The binder covers a mostly helical surface on a bacterial PIN domain-containing protein. Tyrosines, phenylalanines and aliphatic side chains give this patch an oily character, with charged and polar groups scattered around them.

The target sequence is: MKKVYLDTNILLDYFNSERAYHNEARQLVYYLLTNNIQIVFSEDMISTLVYILKKTNIDMMQFYNYLSKITLDPKILICSFSGSVIRSACQMCQSYNDDFEDYLQYFCAEKENCCAIYSMDKKFPNLKIPVKRYGEIDI

The starting design, a 90-residue minibinder, is: KKKFTEEELQRIFDKIDEGDPDGKFGKPLKRLKDLLRKVVDNYNDPENPISEEDRESARSVVVFLQHDVTIFGSDAEAQRILDRLEEAVQ

Co-folded model of the target and the binder:
């Protein structure tokens, strides 16, 4: 089964209808789910999602219910950081002037053998795993 | 066991379409609707087949729709239909 990593902003776009790319995120998620592609994201992004979404008008109790359900979903993989992911991100930041969090996400995607990463950030690391934008669904 | 009606399924399809008012994402939405129809047809008559792969995909889709429908409105009937679909797709 193919695996695709979604960065934090893709998930924020999906869960917050006031974001400009909300519909694009919805289409991407439904495309992946209906085409037998696993969705991967990092455990650390969950805390960020909760922190940001609490400041919106969404029903957080319903969101917690949905979040709890997706942890049991075989189409959803939540990647935990490990010492090796953190070490690799540290090594890249010593060589490049890039965002540490982006490297954490990249090495989680690598650890899970993702074939693509979705991110709208033009500065997201462009290494072995291709970075795709909304509308690029040739996975 | 009470069967799903066409009106119930169409209500869910209308909610899905409300999230794509420009029709830009028609192909992914068609696949999604086809999947939900397979679930309903199998539930209403077990001789209508659904593969385990499609059932697994439908489980994921229904959970995501329950959140999506909630964000776009307080349609209690659509929520009840989605809850029934979640049960049906097990």

The binder's third helix supplies most of the contacts, lying across target residues such as Tyr14, Arg26, Tyr30, Leu33 and Tyr66. Each mutant is made from the best design so far, called the parent. All structures and effects on binding described here come from computer prediction, not from laboratory measurement.

## Phe25 to serine

Changing phenylalanine 25 to serine is predicted to be about neutral. In a binder loop, the ring rests against the target's Asn23, Glu24 and Gln27. Serine reaches only Gln27 but adds a hydrogen bond to it, which may offset the lost packing. The parent stays.

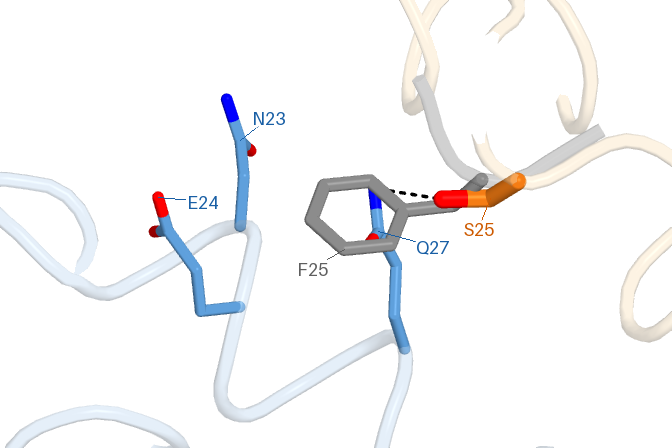
Phe25 to serine near target Asn23, Glu24 and Gln27, with the old side chain gray, the new one orange and target residues blue. The close-ups each come from a single predicted structure, whose polar contacts are dashed; the text goes by what most predictions agree on, which may be fewer bonds.

## Ser60 to leucine

When serine 60 to leucine is modeled, the complex is destabilized. This third-helix serine hydrogen bonds to target Asp73. Leucine reaches the target's Ile70 and Ile76 but cannot make that bond, and binder Glu56 loses its salt bridge to target Lys75. The oily contacts apparently do not repay the polar losses.

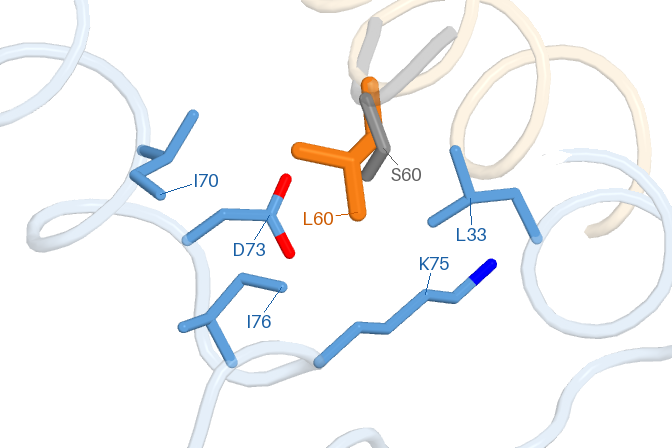
Ser60 to leucine, with target Leu33, Ile70, Asp73, Lys75 and Ile76.

## Leu65 to proline

Set against the parent, the leucine 65 to proline mutant has far inferior predicted binding. Leucine lies against target Tyr30, while the mutant cannot be placed on the target with confidence. Proline lacks the backbone hydrogen that helical bonding needs, so it probably disrupts the third helix.

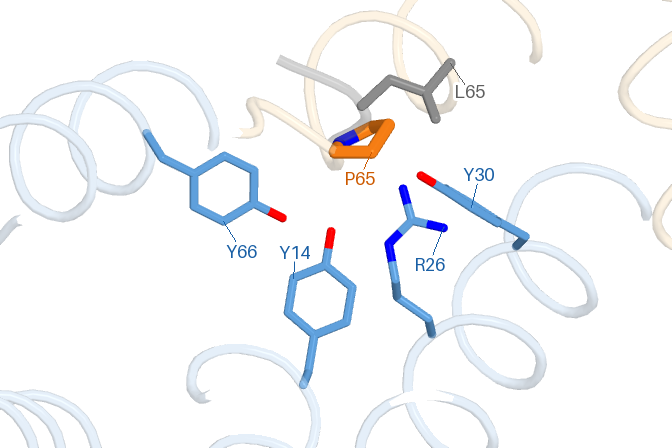
Leu65 to proline, with target Tyr14, Arg26, Tyr30 and Tyr66.

## Positions 19, 56 and 61

Glycine 19 to glutamate, glutamate 56 to tryptophan and valine 61 to phenylalanine together make a worse predicted binder. In the first helix, Glu19 replaces a backbone hydrogen bond to target Arg26 with a salt bridge. In the third, Trp56 gives up the salt bridge to target Lys75, and position 61 switches from target Leu33 to Tyr30, which binder Leu65 no longer touches. No single change can be blamed, and none is kept.

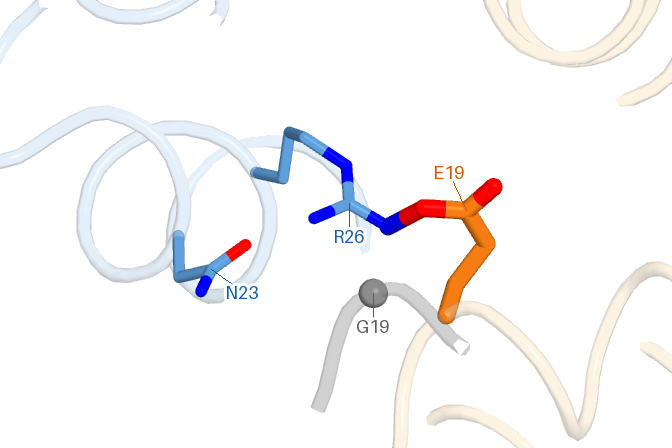
Gly19 to glutamate, with target Asn23 and Arg26.

## Positions 64, 68 and 86

Modeling phenylalanine 64 to valine, aspartate 68 to methionine and glutamate 86 to tryptophan greatly destabilizes the complex, leaving no reliable binding arrangement. The parent's Phe64 nestles among target Tyr14, Val29, Leu33, Ile70 and Ile76. Its Asp68 and fourth-helix Glu86 form salt bridges with target Arg26 and Lys69, respectively. Shrinking a central hydrophobic residue while removing both charges is plausibly too much at once.

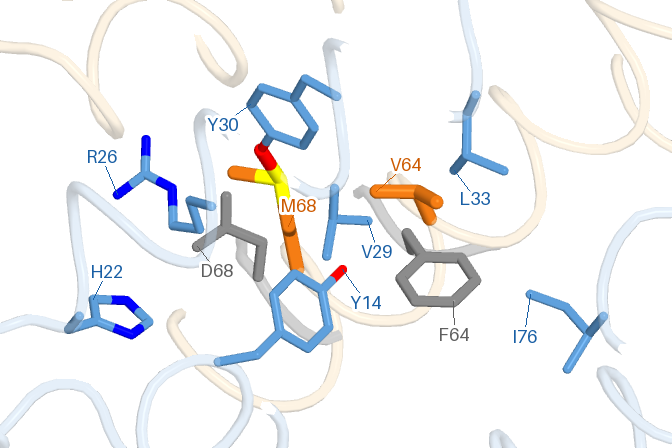
Phe64 to valine and Asp68 to methionine, with target residues including Tyr14, Arg26, Tyr30 and Leu33.

## Asp68 to asparagine

Compared with the parent, aspartate 68 to asparagine gives weaker computed binding. The similarly sized amide keeps the hydrogen bond to target Tyr30 but loses the salt bridge and packing with Arg26. The charge seems to matter, even though binder Thr70 gains a hydrogen bond to target Ser17.

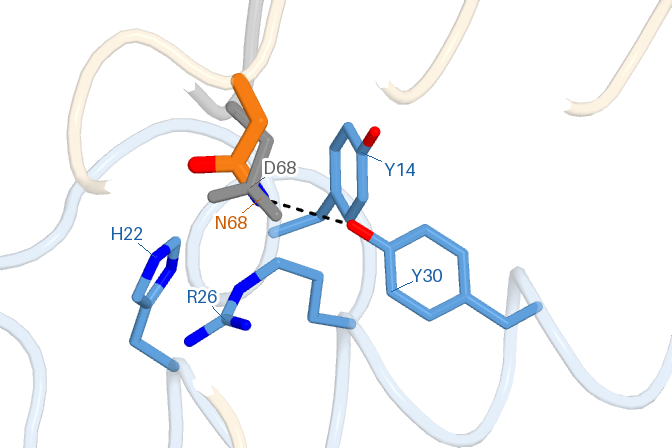
Asp68 to asparagine, with target Tyr14, His22, Arg26 and Tyr30.

## Ile71 to glycine

Isoleucine 71 to glycine is expected to be a neutral change. Late in the third helix, isoleucine leans on target Phe15, whereas glycine only grazes Gln62. The contacts do not explain why this loss is tolerated. The parent keeps isoleucine.

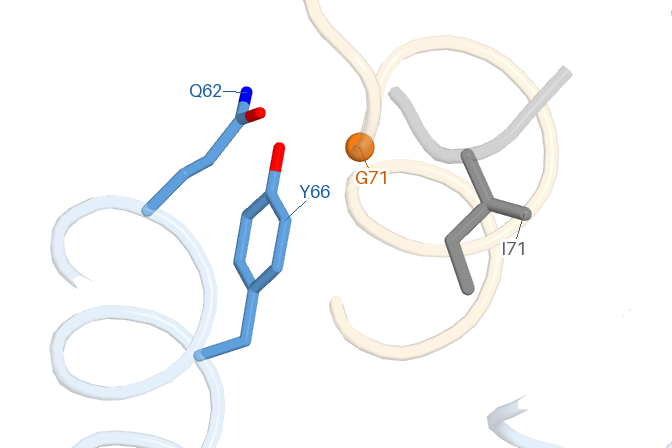
Ile71 to glycine near target Gln62 and Tyr66, with the old binder overlaid on the new pose.

## Pro21 to glutamine

With proline 21 changed to glutamine, the modeled complex is about as stable as before. The loop proline merely brushes target Asn23, and glutamine finds no lasting partner. Elsewhere, binder Gln66 gains a hydrogen bond to target Lys69 while binder Glu56 loses its salt bridge. Position 21 looks peripheral, and the change is dropped.

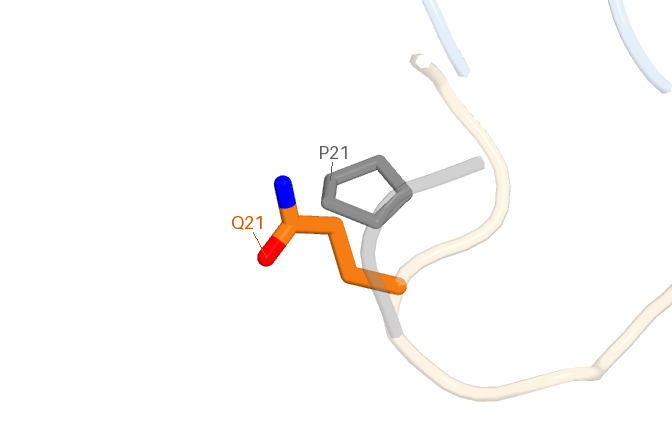
Pro21 to glutamine, with the old binder overlaid on the new pose and no target residue close enough to draw.

## His67 to phenylalanine

The histidine 67 to phenylalanine mutant is superior to the parent in predicted binding. From the third helix, histidine touches target Phe15 and Tyr66. Phenylalanine keeps both and adds the target's Phe63 and Ile70. A wholly nonpolar ring likely suits this oily, aromatic pocket better than histidine, whose nitrogens prefer water or hydrogen bonding partners. This mutant becomes the parent.

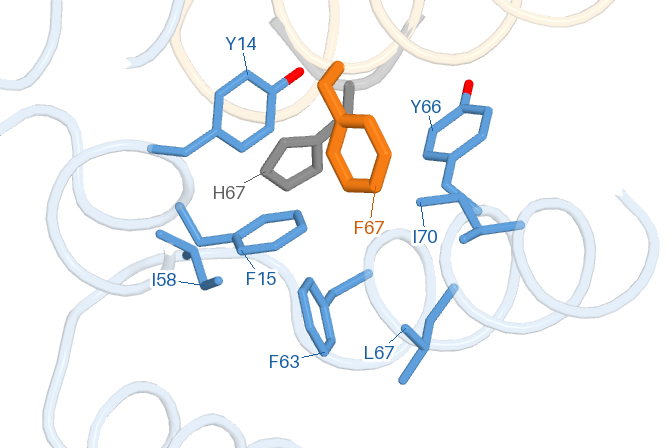
His67 to phenylalanine, with target residues including Phe15, Phe63, Tyr66 and Ile70.

## Positions 21, 64 and 86

Proline 21 to isoleucine, phenylalanine 64 to tyrosine and glutamate 86 to glutamine yield what is expected to be a worse binder. Tyr64 hydrogen bonds to target Asp73 but loses touch with Tyr14, Val29 and Ile76. Binder Gln86 forfeits the salt bridge to target Lys69, and binder Ile21 makes no consistent contact. Either the lost packing or the lost charge could be responsible.

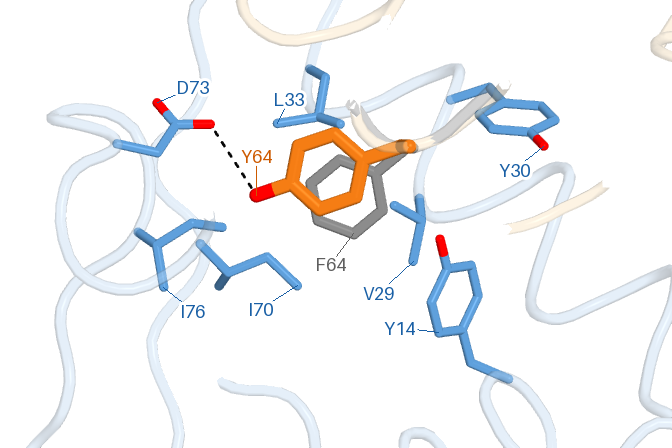
Phe64 to tyrosine, with target residues including Tyr14, Leu33, Ile70 and Asp73.

## Ser60 to tyrosine

When serine 60 to tyrosine is modeled, the complex is strongly destabilized. The ring lies against target Leu33, Asp73, Pro74 and Lys75, but the hydrogen bond to Asp73 disappears, and binder Val61 and Ile71 lose contacts too. Together with the leucine result, this suggests a tight spot suited to a small polar residue.

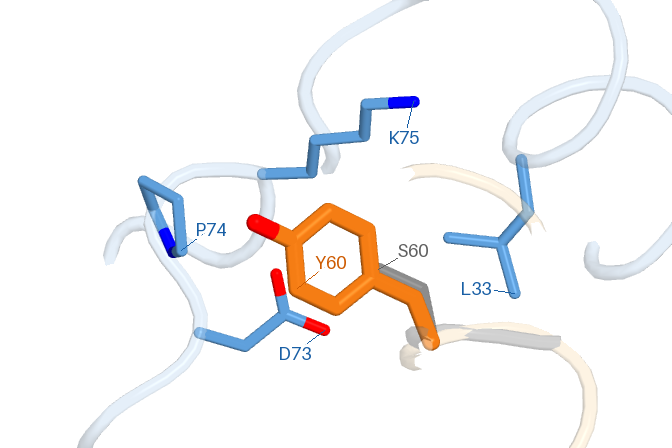
Ser60 to tyrosine, with target Leu33, Asp73, Pro74 and Lys75.

## Gln66 to phenylalanine

Predicted binding for glutamine 66 to phenylalanine is essentially indistinguishable from the parent's. Either side chain at this third-helix position rests on target Tyr66. The ring finds no additional partner, and glutamine stays.

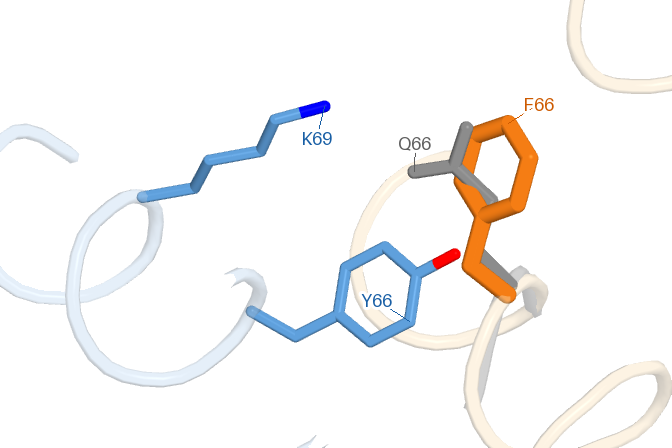
Gln66 to phenylalanine, with target Tyr66 and Lys69.

## Asp68 to glutamate

Aspartate 68 to glutamate is predicted to make a better binder. Glutamate preserves the salt bridge to target Arg26 and the hydrogen bond to Tyr30, and it also packs against both, which the current parent's aspartate does not. Binder Ile16 gains a backbone hydrogen bond to that arginine. Where asparagine removed the charge, glutamate keeps it on a longer arm, which probably fits this gap better. The change is carried forward.

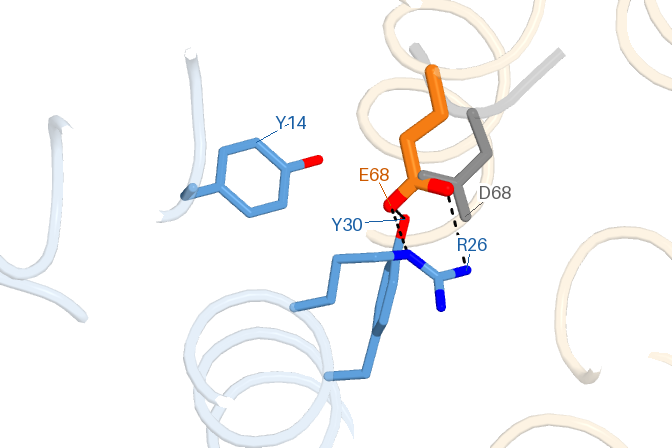
Asp68 to glutamate, with target Tyr14, Arg26 and Tyr30.

## Phe64 to leucine

Modeling phenylalanine 64 to leucine leaves the stability of the complex about the same. Leucine retains packing with target Tyr14, Val29 and Tyr30 and adds Tyr66, but gives up Leu33, Ile70, Ile76 and the backbone hydrogen bond to Tyr14. Binder Glu68 now bonds to that tyrosine, so gains and losses may cancel. The parent is unchanged.

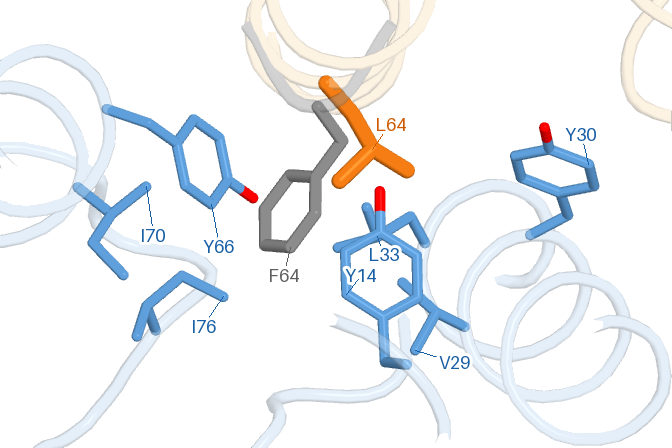
Phe64 to leucine, with target residues including Tyr14, Val29, Tyr30 and Tyr66.

## Pro28 to isoleucine

Set beside the parent, the proline 28 to isoleucine mutant has much the same computed binding. In the second helix, proline touches target Tyr31, and isoleucine extends to Tyr30 as well. Binder Arg31, however, loses a hydrogen bond to target Asn35, perhaps offsetting the gain. The parent again stays.

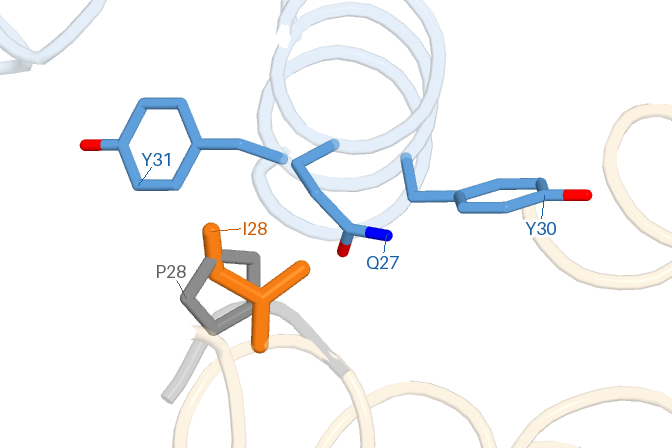
Pro28 to isoleucine, with target Gln27, Tyr30 and Tyr31.

## Positions 16, 28 and 64

Isoleucine 16 to leucine, proline 28 to isoleucine and phenylalanine 64 to leucine together give a better predicted binder. In the first helix, position 16 trades its backbone hydrogen bond to target Arg26 for packing against Tyr30. Binder Ile28 spans target Gln27, Tyr30 and Tyr31, while binder Leu64 repeats the contacts it made alone.

All three now touch target Tyr30, as does binder Leu29, suggesting a shared hydrophobic cluster around that ring. Two of the changes are neutral singly, but Leu16 is never tried alone, so the gain could come from it or from the combination. All three are kept.

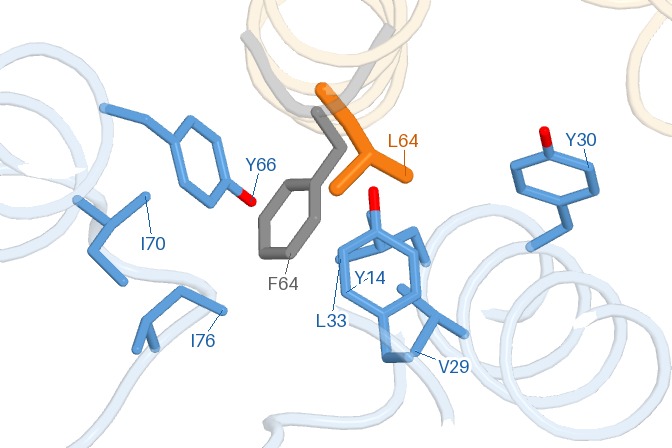
Phe64 to leucine in the triple mutant, with target residues including Tyr14, Val29, Tyr30 and Tyr66.

## What this target wants

That last mutant is the best design overall, with a confidently modeled interface and far better predicted binding than the start. It carries Leu16, Ile28, Leu64, Phe67 and Glu68.

Its sequence is: KKKFTEEELQRIFDKLDEGDPDGKFGKILKRLKDLLRKVVDNYNDPENPISEEDRESARSVVVLLQFEVTIFGSDAEAQRILDRLEEAVQ

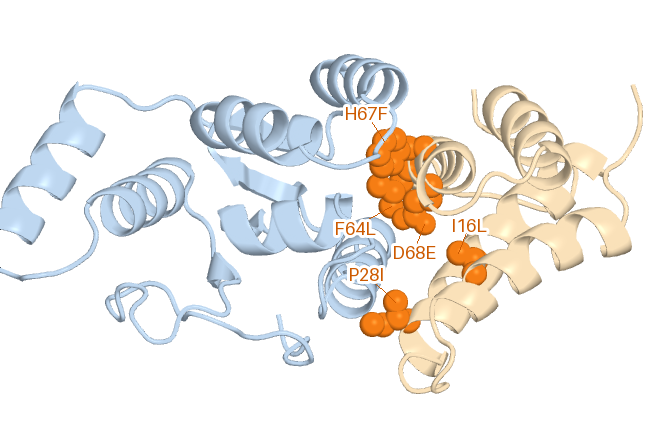
The whole final complex, with the target pale blue, the binder pale orange and side chains that differ from the start as orange spheres.

The predictions favor an unbroken third helix that presents nonpolar side chains to the target's aromatic patch. Binder position 67 does better with phenylalanine than histidine, and position 64 accepts phenylalanine or leucine. Aliphatic residues at binder positions 16, 28, 29, 32 and 65 complete the packing around target Tyr30.

Among the polar contacts, the predictions favor a negative charge at binder position 68, preferably glutamate, to engage target Arg26 and Tyr30, and a small serine at position 60 to bond with target Asp73. Binder positions 21, 25, 66 and 71 each tolerate the single change tried there.

The clearest things to avoid, by the same predictions, are proline at binder position 65, bulk at 60 and loss of the charge at 68. Added hydrophobic contact appears to pay best where the target is already oily and the key polar side-chain pairings survive.